Side-chain requirements of a nanobody interface with bacterial MutS

The starting design was a 121-residue nanobody modelled against a sequence from the bacterial DNA mismatch repair protein MutS. Its CDR3 ran alongside a short strand near the target's N-terminus, while CDR1, CDR2 and part of the framework covered the adjoining helices.

Target sequence: MKNEPLQIPIEDELDLHTYKPAEVRELLSEYLNACRERKFSSVRIIHGKGAGTLKRKVHSVLAKLKKIKSFHSAGRQEGGWGAIIVYLEK

Starting nanobody: QVQLQESGGGLVQPGGSLRLSCAASGRTFSKSNKSWFRQAPGKEREFVAVATSADGITFYADSVQGRFTVSRDDAKNTVYLQMNSLKPEDTAVYYCAILRFEPSGILTRYWGQGTQVTVSS

Structure prediction before any mutation:
Amino acid sequence: MKNEPLQIPIEDELDLHTYKPAEVRELLSEYLNACRERKFSSVRIIHGKGAGTLKRKVHSVLAKLKKIKSFHSAGRQEGGWGAIIVYLEK
Amino acid sequence: QVQLQESGGGLVQPGGSLRLSCAASGRTFSKSNKSWFRQAPGKEREFVAVATSADGITFYADSVQGRFTVSRDDAKNTVYLQMNSLKPEDTAVYYCAILRFEPSGILTRYWGQGTQVTVSS
């Protein structure tokens, strides 16, 4: 049986719309860890507007992770409403 | 080549328990998220649990919270899923997955072959 790798470049921005909602808990935690190892101080997580389900899932993951300095919703129209800015500890 | 081998599936009665194991070969994955997904007939594959690479934090799907426990033994390159209080709705093929930061700078996910769990009286 052939495995189907999921390949995601490590950058300071991650758009969760392009991934299955079922994958968010696994993906988000490892992506942020990889960003911290790459010495990023902040990462922009794009979750979109919709009904808010994906945003709430992102918040719940961020609240449990230990190496997060802080996070907040981006405060601007377009992109702002659909994103959370995460500040990482070293 | 990386290979993930699940084991521990089988037929069990409702209320019973099973412990799944997934051993990785080909390289060490001590710095990788190790997770379990499952797929029931006619349904999409769904998240079950993850043992994160950092801080020993675990996440669970709501449907299994309190009944399933994910753990890992990095020395054995293995992840486990202890499944208690099993219900017919837990019937599915269970897949091990590893999400790894590659030297190329890309996150890559590896899937196991799956092991069948059937909960039936």

Residues are numbered sequentially along each chain, not by an antibody scheme. All structures and outcomes were inferred from computational prediction, and none was measured. Each candidate was made from, and compared with, the best design up to that point, termed the template.

1. Binder Arg109, in CDR3, paired its backbone with target Leu6 and formed salt bridges to Glu23 and Glu26. The R109M substitution sharply decreased predicted affinity, and the template was kept. No reliable complex emerged, plausibly because neutral methionine could not compensate the two acidic side chains.

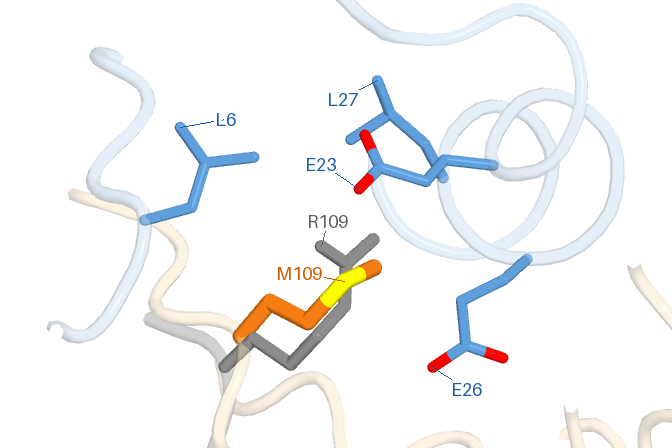
R109M beside target Leu6, Glu23 and Glu26, with the old side chain in gray, the new one in orange and target residues in blue. These views use one predicted model apiece and draw its polar contacts as dashes; the description keeps to bonds found in a majority of the models.

2. K31R+N33H altered CDR1, where Lys31 grazed target Glu30, and Asn33 lay against Glu30 while hydrogen-bonding to Ser29 and the Glu26 backbone. The complex was predicted to form far less readily, and the pair was dropped. The binder could not be placed with confidence. Histidine may have crowded the helix, although the two effects were not separated.

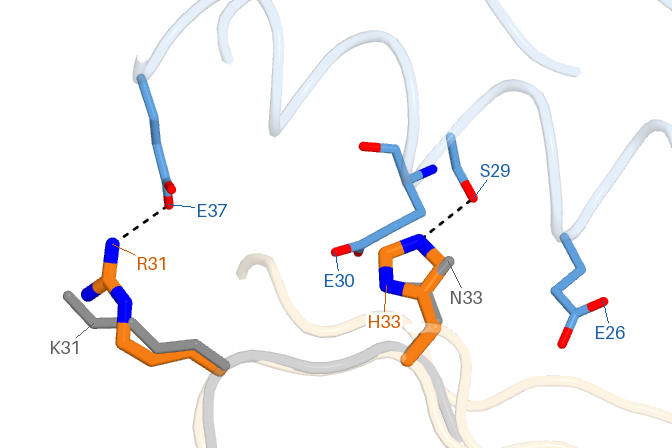
K31R+N33H near target Glu26, Ser29, Glu30 and Glu37.

3. N33W changed only the binder asparagine that met target Glu26, Ser29 and Glu30. In the model, this candidate appeared to bind much less tightly and was discarded. It had no well-defined binding mode, suggesting that an indole ring was too large for a site so close to the helix.

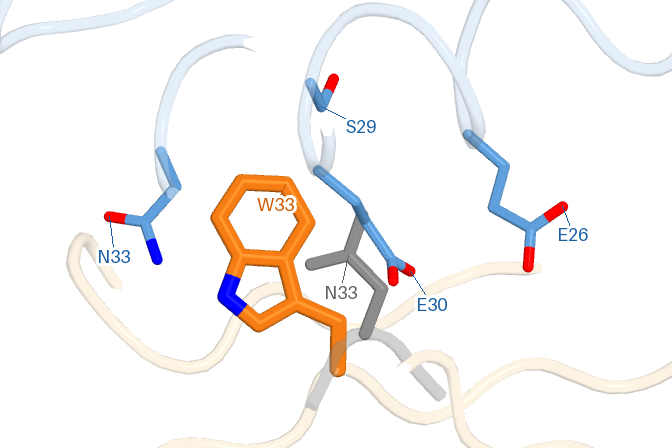
Binder substitution N33W with the target's Glu26, Ser29, Glu30 and Asn33.

4. S35R+S53F replaced two binder serines: Ser35 had marginal contact with target Glu26, and Ser53 hydrogen-bonded to Glu30. With both in place, the binder greatly underperformed the template in predicted binding, so neither was retained. No dependable arrangement was found. Added bulk at either site, or loss of the Ser53 hydroxyl, could have been responsible.

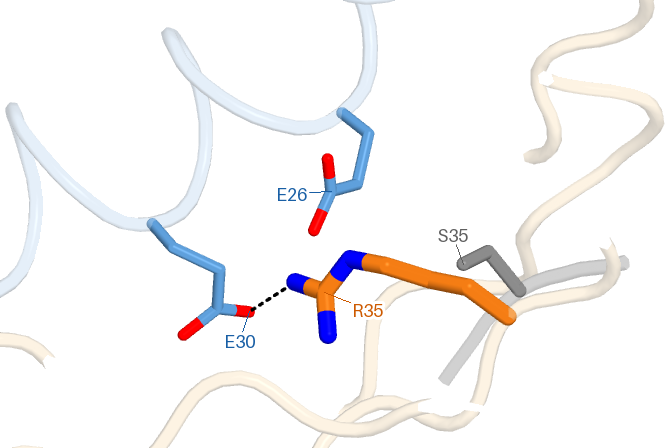
S35R near target Glu26 and Glu30.

5. F101L shortened a CDR3 side chain that rested against target Ile10, Ala34 and Arg38. Benchmarked against the template, the candidate ranked higher for predicted binding and replaced it. Leucine kept the Ile10 and Ala34 contacts, and binder Phe37 gained one with target Glu23. A smaller hydrophobic group may have let the surfaces settle together more easily.

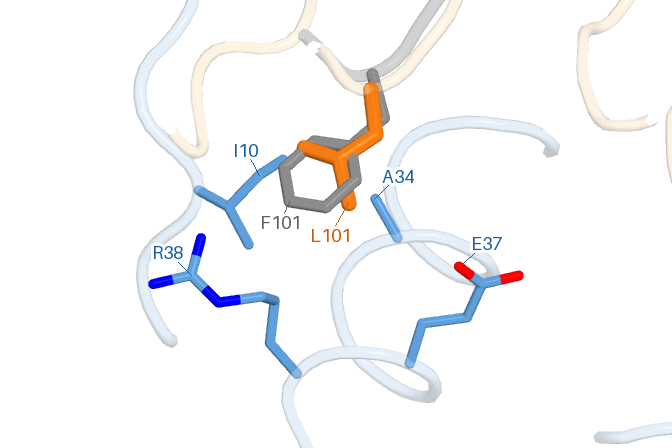
F101L among target Ile10, Ala34, Glu37 and Arg38.

6. D55H removed a CDR2 aspartate that lay against target Lys66. Predicted binding was about on par with the template, which was retained. Histidine found no stable partner, and several other contacts shifted. The acidic group near Lys66 therefore seemed to contribute little.

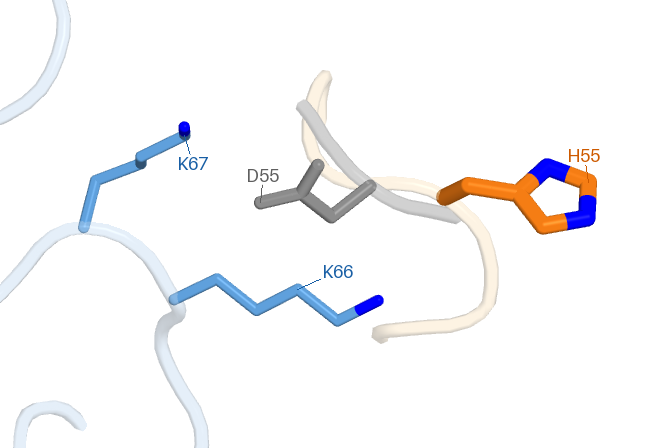
D55H near target Lys66 and Lys67.

7. D55H+G105Y combined that substitution beside target Lys66 with one at binder Gly105, whose backbone hydrogen-bonded to target Ile10 and Arg38. The change increased predicted affinity, and both substitutions joined F101L in the template. Tyr105 preserved the backbone pairing with Ile10 and leaned against Arg38, while His55 again lacked a steady contact. Since D55H alone had been neutral, the gain probably came from tyrosine, whose ring can offer arginine a broad, favorable surface.

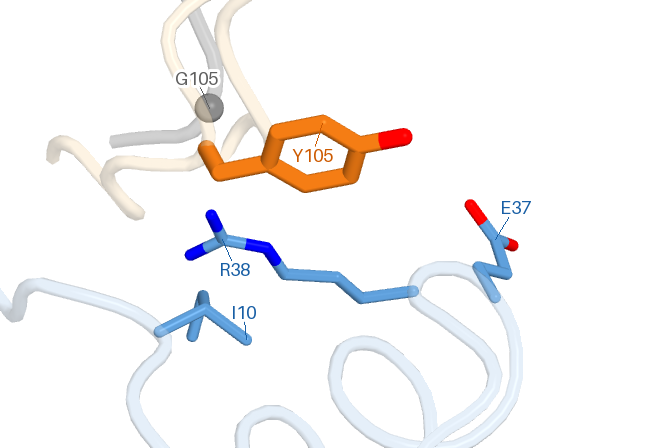
G105Y with target Ile10, Glu37 and Arg38.

8. L101F restored the original residue at a binder position where leucine now touched target Ala34 and Glu37. The complex was expected to form much less readily, so leucine stayed. Phenylalanine kept both contacts and added Ile10, but binder Asn33 lost a backbone hydrogen bond to target Glu30. The contacts did not readily explain so large a penalty, although its direction agreed with candidate 5.

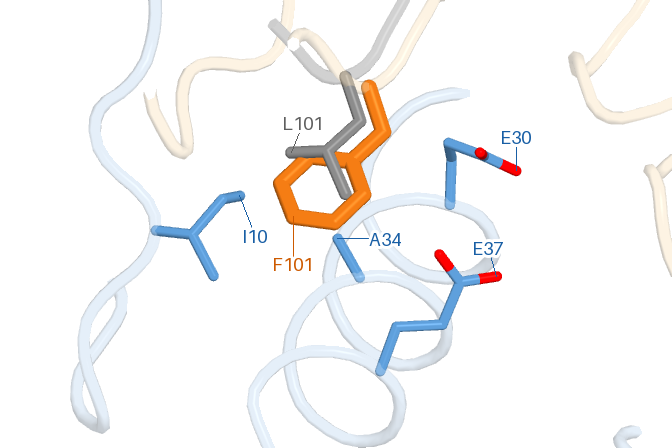
L101F beside target Ile10, Glu30, Ala34 and Glu37.

9. N33H+V50E changed binder Asn33, then hydrogen-bonded to target Glu26 and Glu30, and binder Val50, which abutted Glu26. The modelled candidate appeared to bind far less tightly and was set aside. His33 hydrogen-bonded to Glu26 and Glu50 formed a salt bridge with target Arg25, but the bridge from binder Glu44 to target Lys20 disappeared. Histidine's bulk or a new negative charge near Glu26 may have outweighed the added bonds.

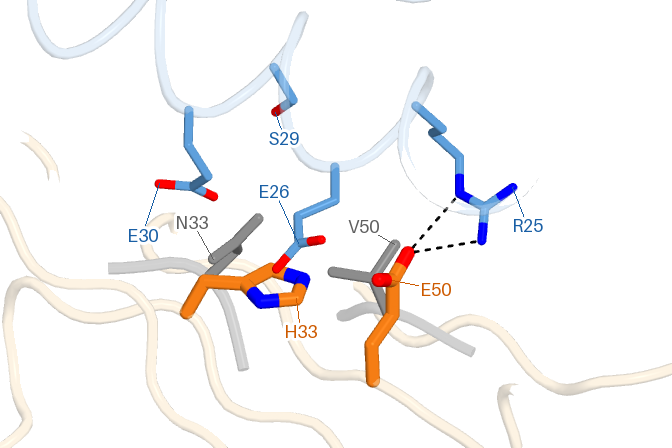
N33H+V50E with target Arg25, Glu26, Ser29 and Glu30.

10. R109H replaced the binder arginine that bridged target Glu23 and Glu26 and paired with Leu6. With histidine in place, predicted binding fell far below that of the template, and arginine was kept. The backbone pairing survived and His109 hydrogen-bonded to Glu26, but both salt bridges were lost. As with methionine, the likely deficit was a positive charge able to reach both glutamates.

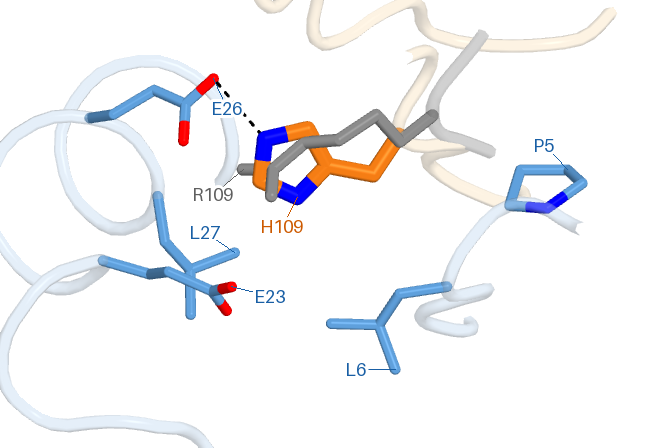
R109H beside target Leu6, Glu23 and Glu26.

11. F59Y added a hydroxyl to a CDR2 ring nestled among target Arg25, Val61 and Lys64. The candidate ranked far below the template for predicted binding and was not carried forward. Tyrosine retained only the Arg25 contact. Its polar tip was probably ill suited to the nonpolar surface formed by Val61 and the aliphatic portion of Lys64.

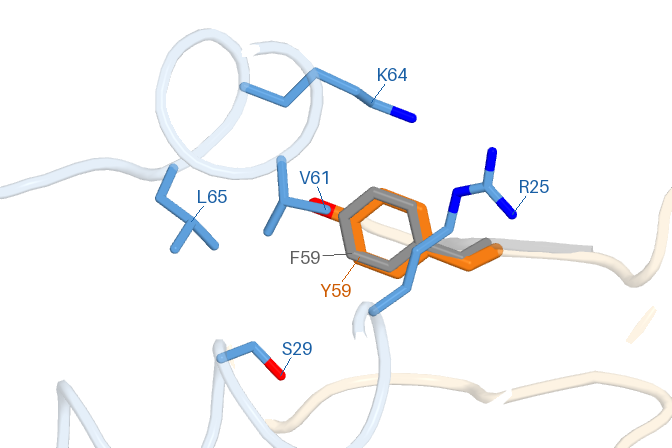
F59Y among target Arg25, Val61, Lys64 and Leu65.

12. A54I+Y105D altered binder Ala54, which had no consistent target contact, and Tyr105, which engaged target Ile10 and Arg38. The candidate was predicted to be a poorer binder, leaving the template unchanged. Ile54 reached target Lys66, and Asp105 kept the backbone pairing while forming a salt bridge with Arg38. That ion pair may have been worth less than aromatic packing, but an effect of Ile54, or of contacts lost elsewhere, could not be excluded.

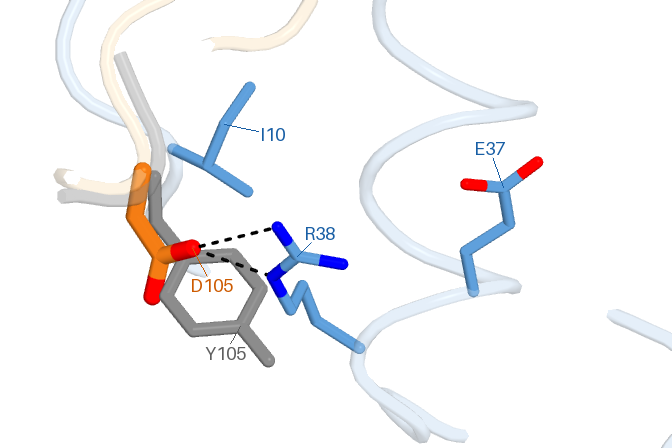
Y105D near target Ile10, Glu37 and Arg38.

13. N33K introduced a positive charge where the binder's asparagine hydrogen-bonded to target Glu26 and Glu30. It greatly decreased computed affinity and was rejected. Lysine lay against target Ser29 and Glu30 without those hydrogen bonds or any salt bridge. Despite the acidic surroundings, size and bonding geometry seemed to matter more here than complementary charge.

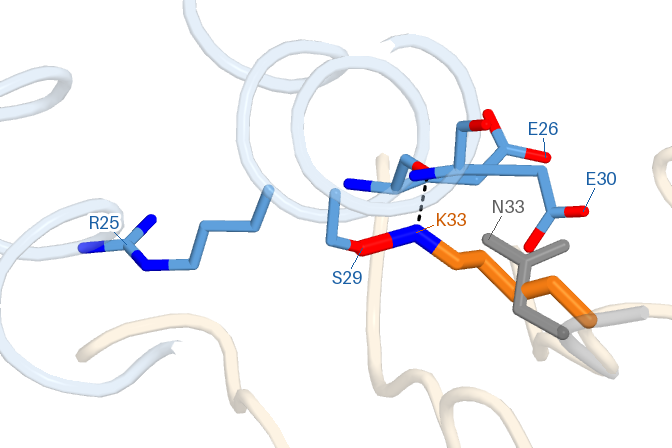
N33K with target Arg25, Glu26, Ser29 and Glu30.

14. K31T replaced a CDR1 lysine that only brushed target Glu30 and Glu37. The complex was predicted to form about as readily, and the template stood. Threonine remained in marginal contact with Glu30, consistent with a peripheral position that contributed little.

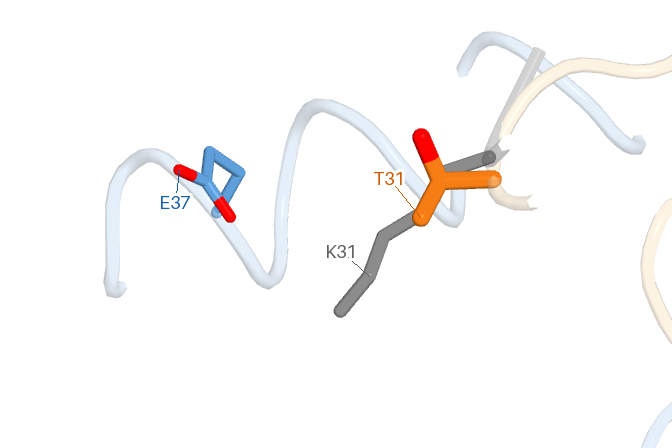
K31T near target Glu37.

15. N33S shortened the binder residue hydrogen-bonded to target Glu30 and the Glu26 backbone. In the prediction, this candidate appeared to bind more tightly, and it became the template. Serine hydrogen-bonded to Glu26 and touched both glutamates. Binder Ser53 also gained a backbone hydrogen bond to Glu30, and Tyr105 packed against target Ile10. A smaller polar residue may have allowed a closer fit, consistent with the losses in every candidate carrying histidine, tryptophan or lysine here.

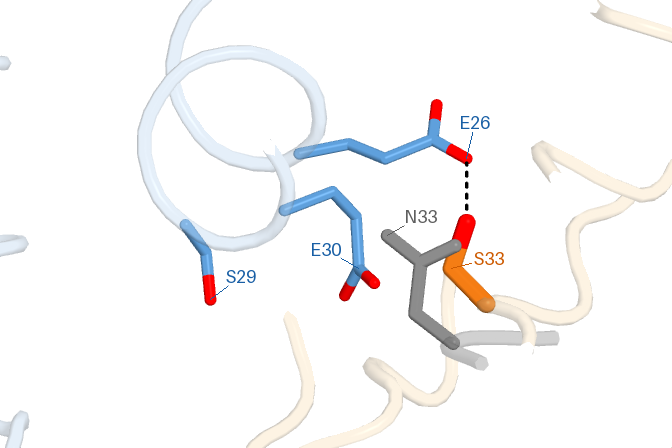
N33S beside target Glu26, Ser29 and Glu30.

16. I106T placed a polar residue in CDR3 where isoleucine contacted target Gln7. The candidate roughly matched the template in predicted binding and was not adopted. Threonine touched both Gln7 and Ile8. Like isoleucine, it is β-branched and suits an extended backbone, which may have mattered more than hydrophobicity.

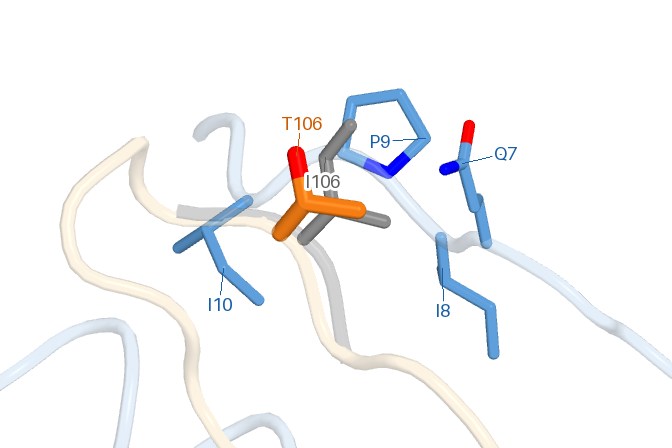
I106T alongside target Gln7, Ile8, Pro9 and Ile10.

The best design overall was N33S+D55H+F101L+G105Y. It ranked far above the starting nanobody for predicted binding, and its interface was modelled with confidence.

Final nanobody: QVQLQESGGGLVQPGGSLRLSCAASGRTFSKSSKSWFRQAPGKEREFVAVATSAHGITFYADSVQGRFTVSRDDAKNTVYLQMNSLKPEDTAVYYCAILRLEPSYILTRYWGQGTQVTVSS

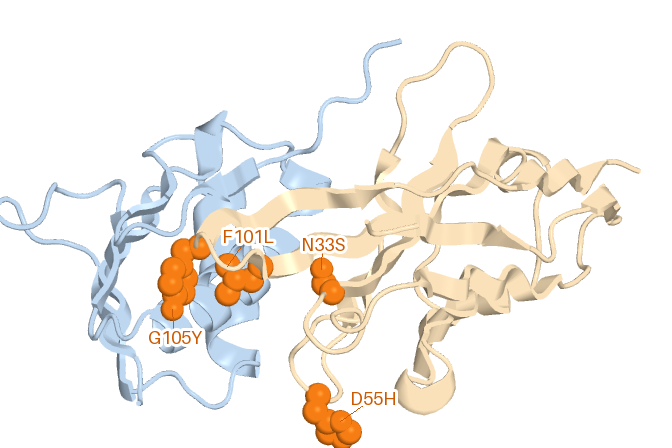
The whole final complex, with the target in pale blue, the binder in pale orange and side chains that differ from the start as orange spheres.

Taken together, the predictions favored a binder that paired with the target's strand while fitting closely against the neighboring helices. The backbones of binder residues 105, 107 and 109 bonded to target Ile10, Ile8 and Leu6, respectively. Along CDR3, the preferred side chains were arginine at 109 for target Glu23 and Glu26, tyrosine at 105 against Arg38, and leucine at 101 against Ala34. Elsewhere in the binder, position 33 favored a small hydrogen-bonding residue facing target Glu26 and Glu30, and position 59 a nonpolar ring beside Val61. Binder Leu99 and Leu107 also packed into the interface but were never varied, while positions 31, 55 and 106 each tolerated the single substitution tried alone.

The predictions argued against removing the charge at binder position 109, enlarging residue 33, restoring phenylalanine at 101 or adding a hydroxyl at 59. Bulky residues at 35 and 53 and acidic ones at 50 and 105 were also suspect, although tested only in paired substitutions. New salt bridges did not by themselves ensure better predicted binding, and the gains came with uncharged side chains that appeared to suit the space available.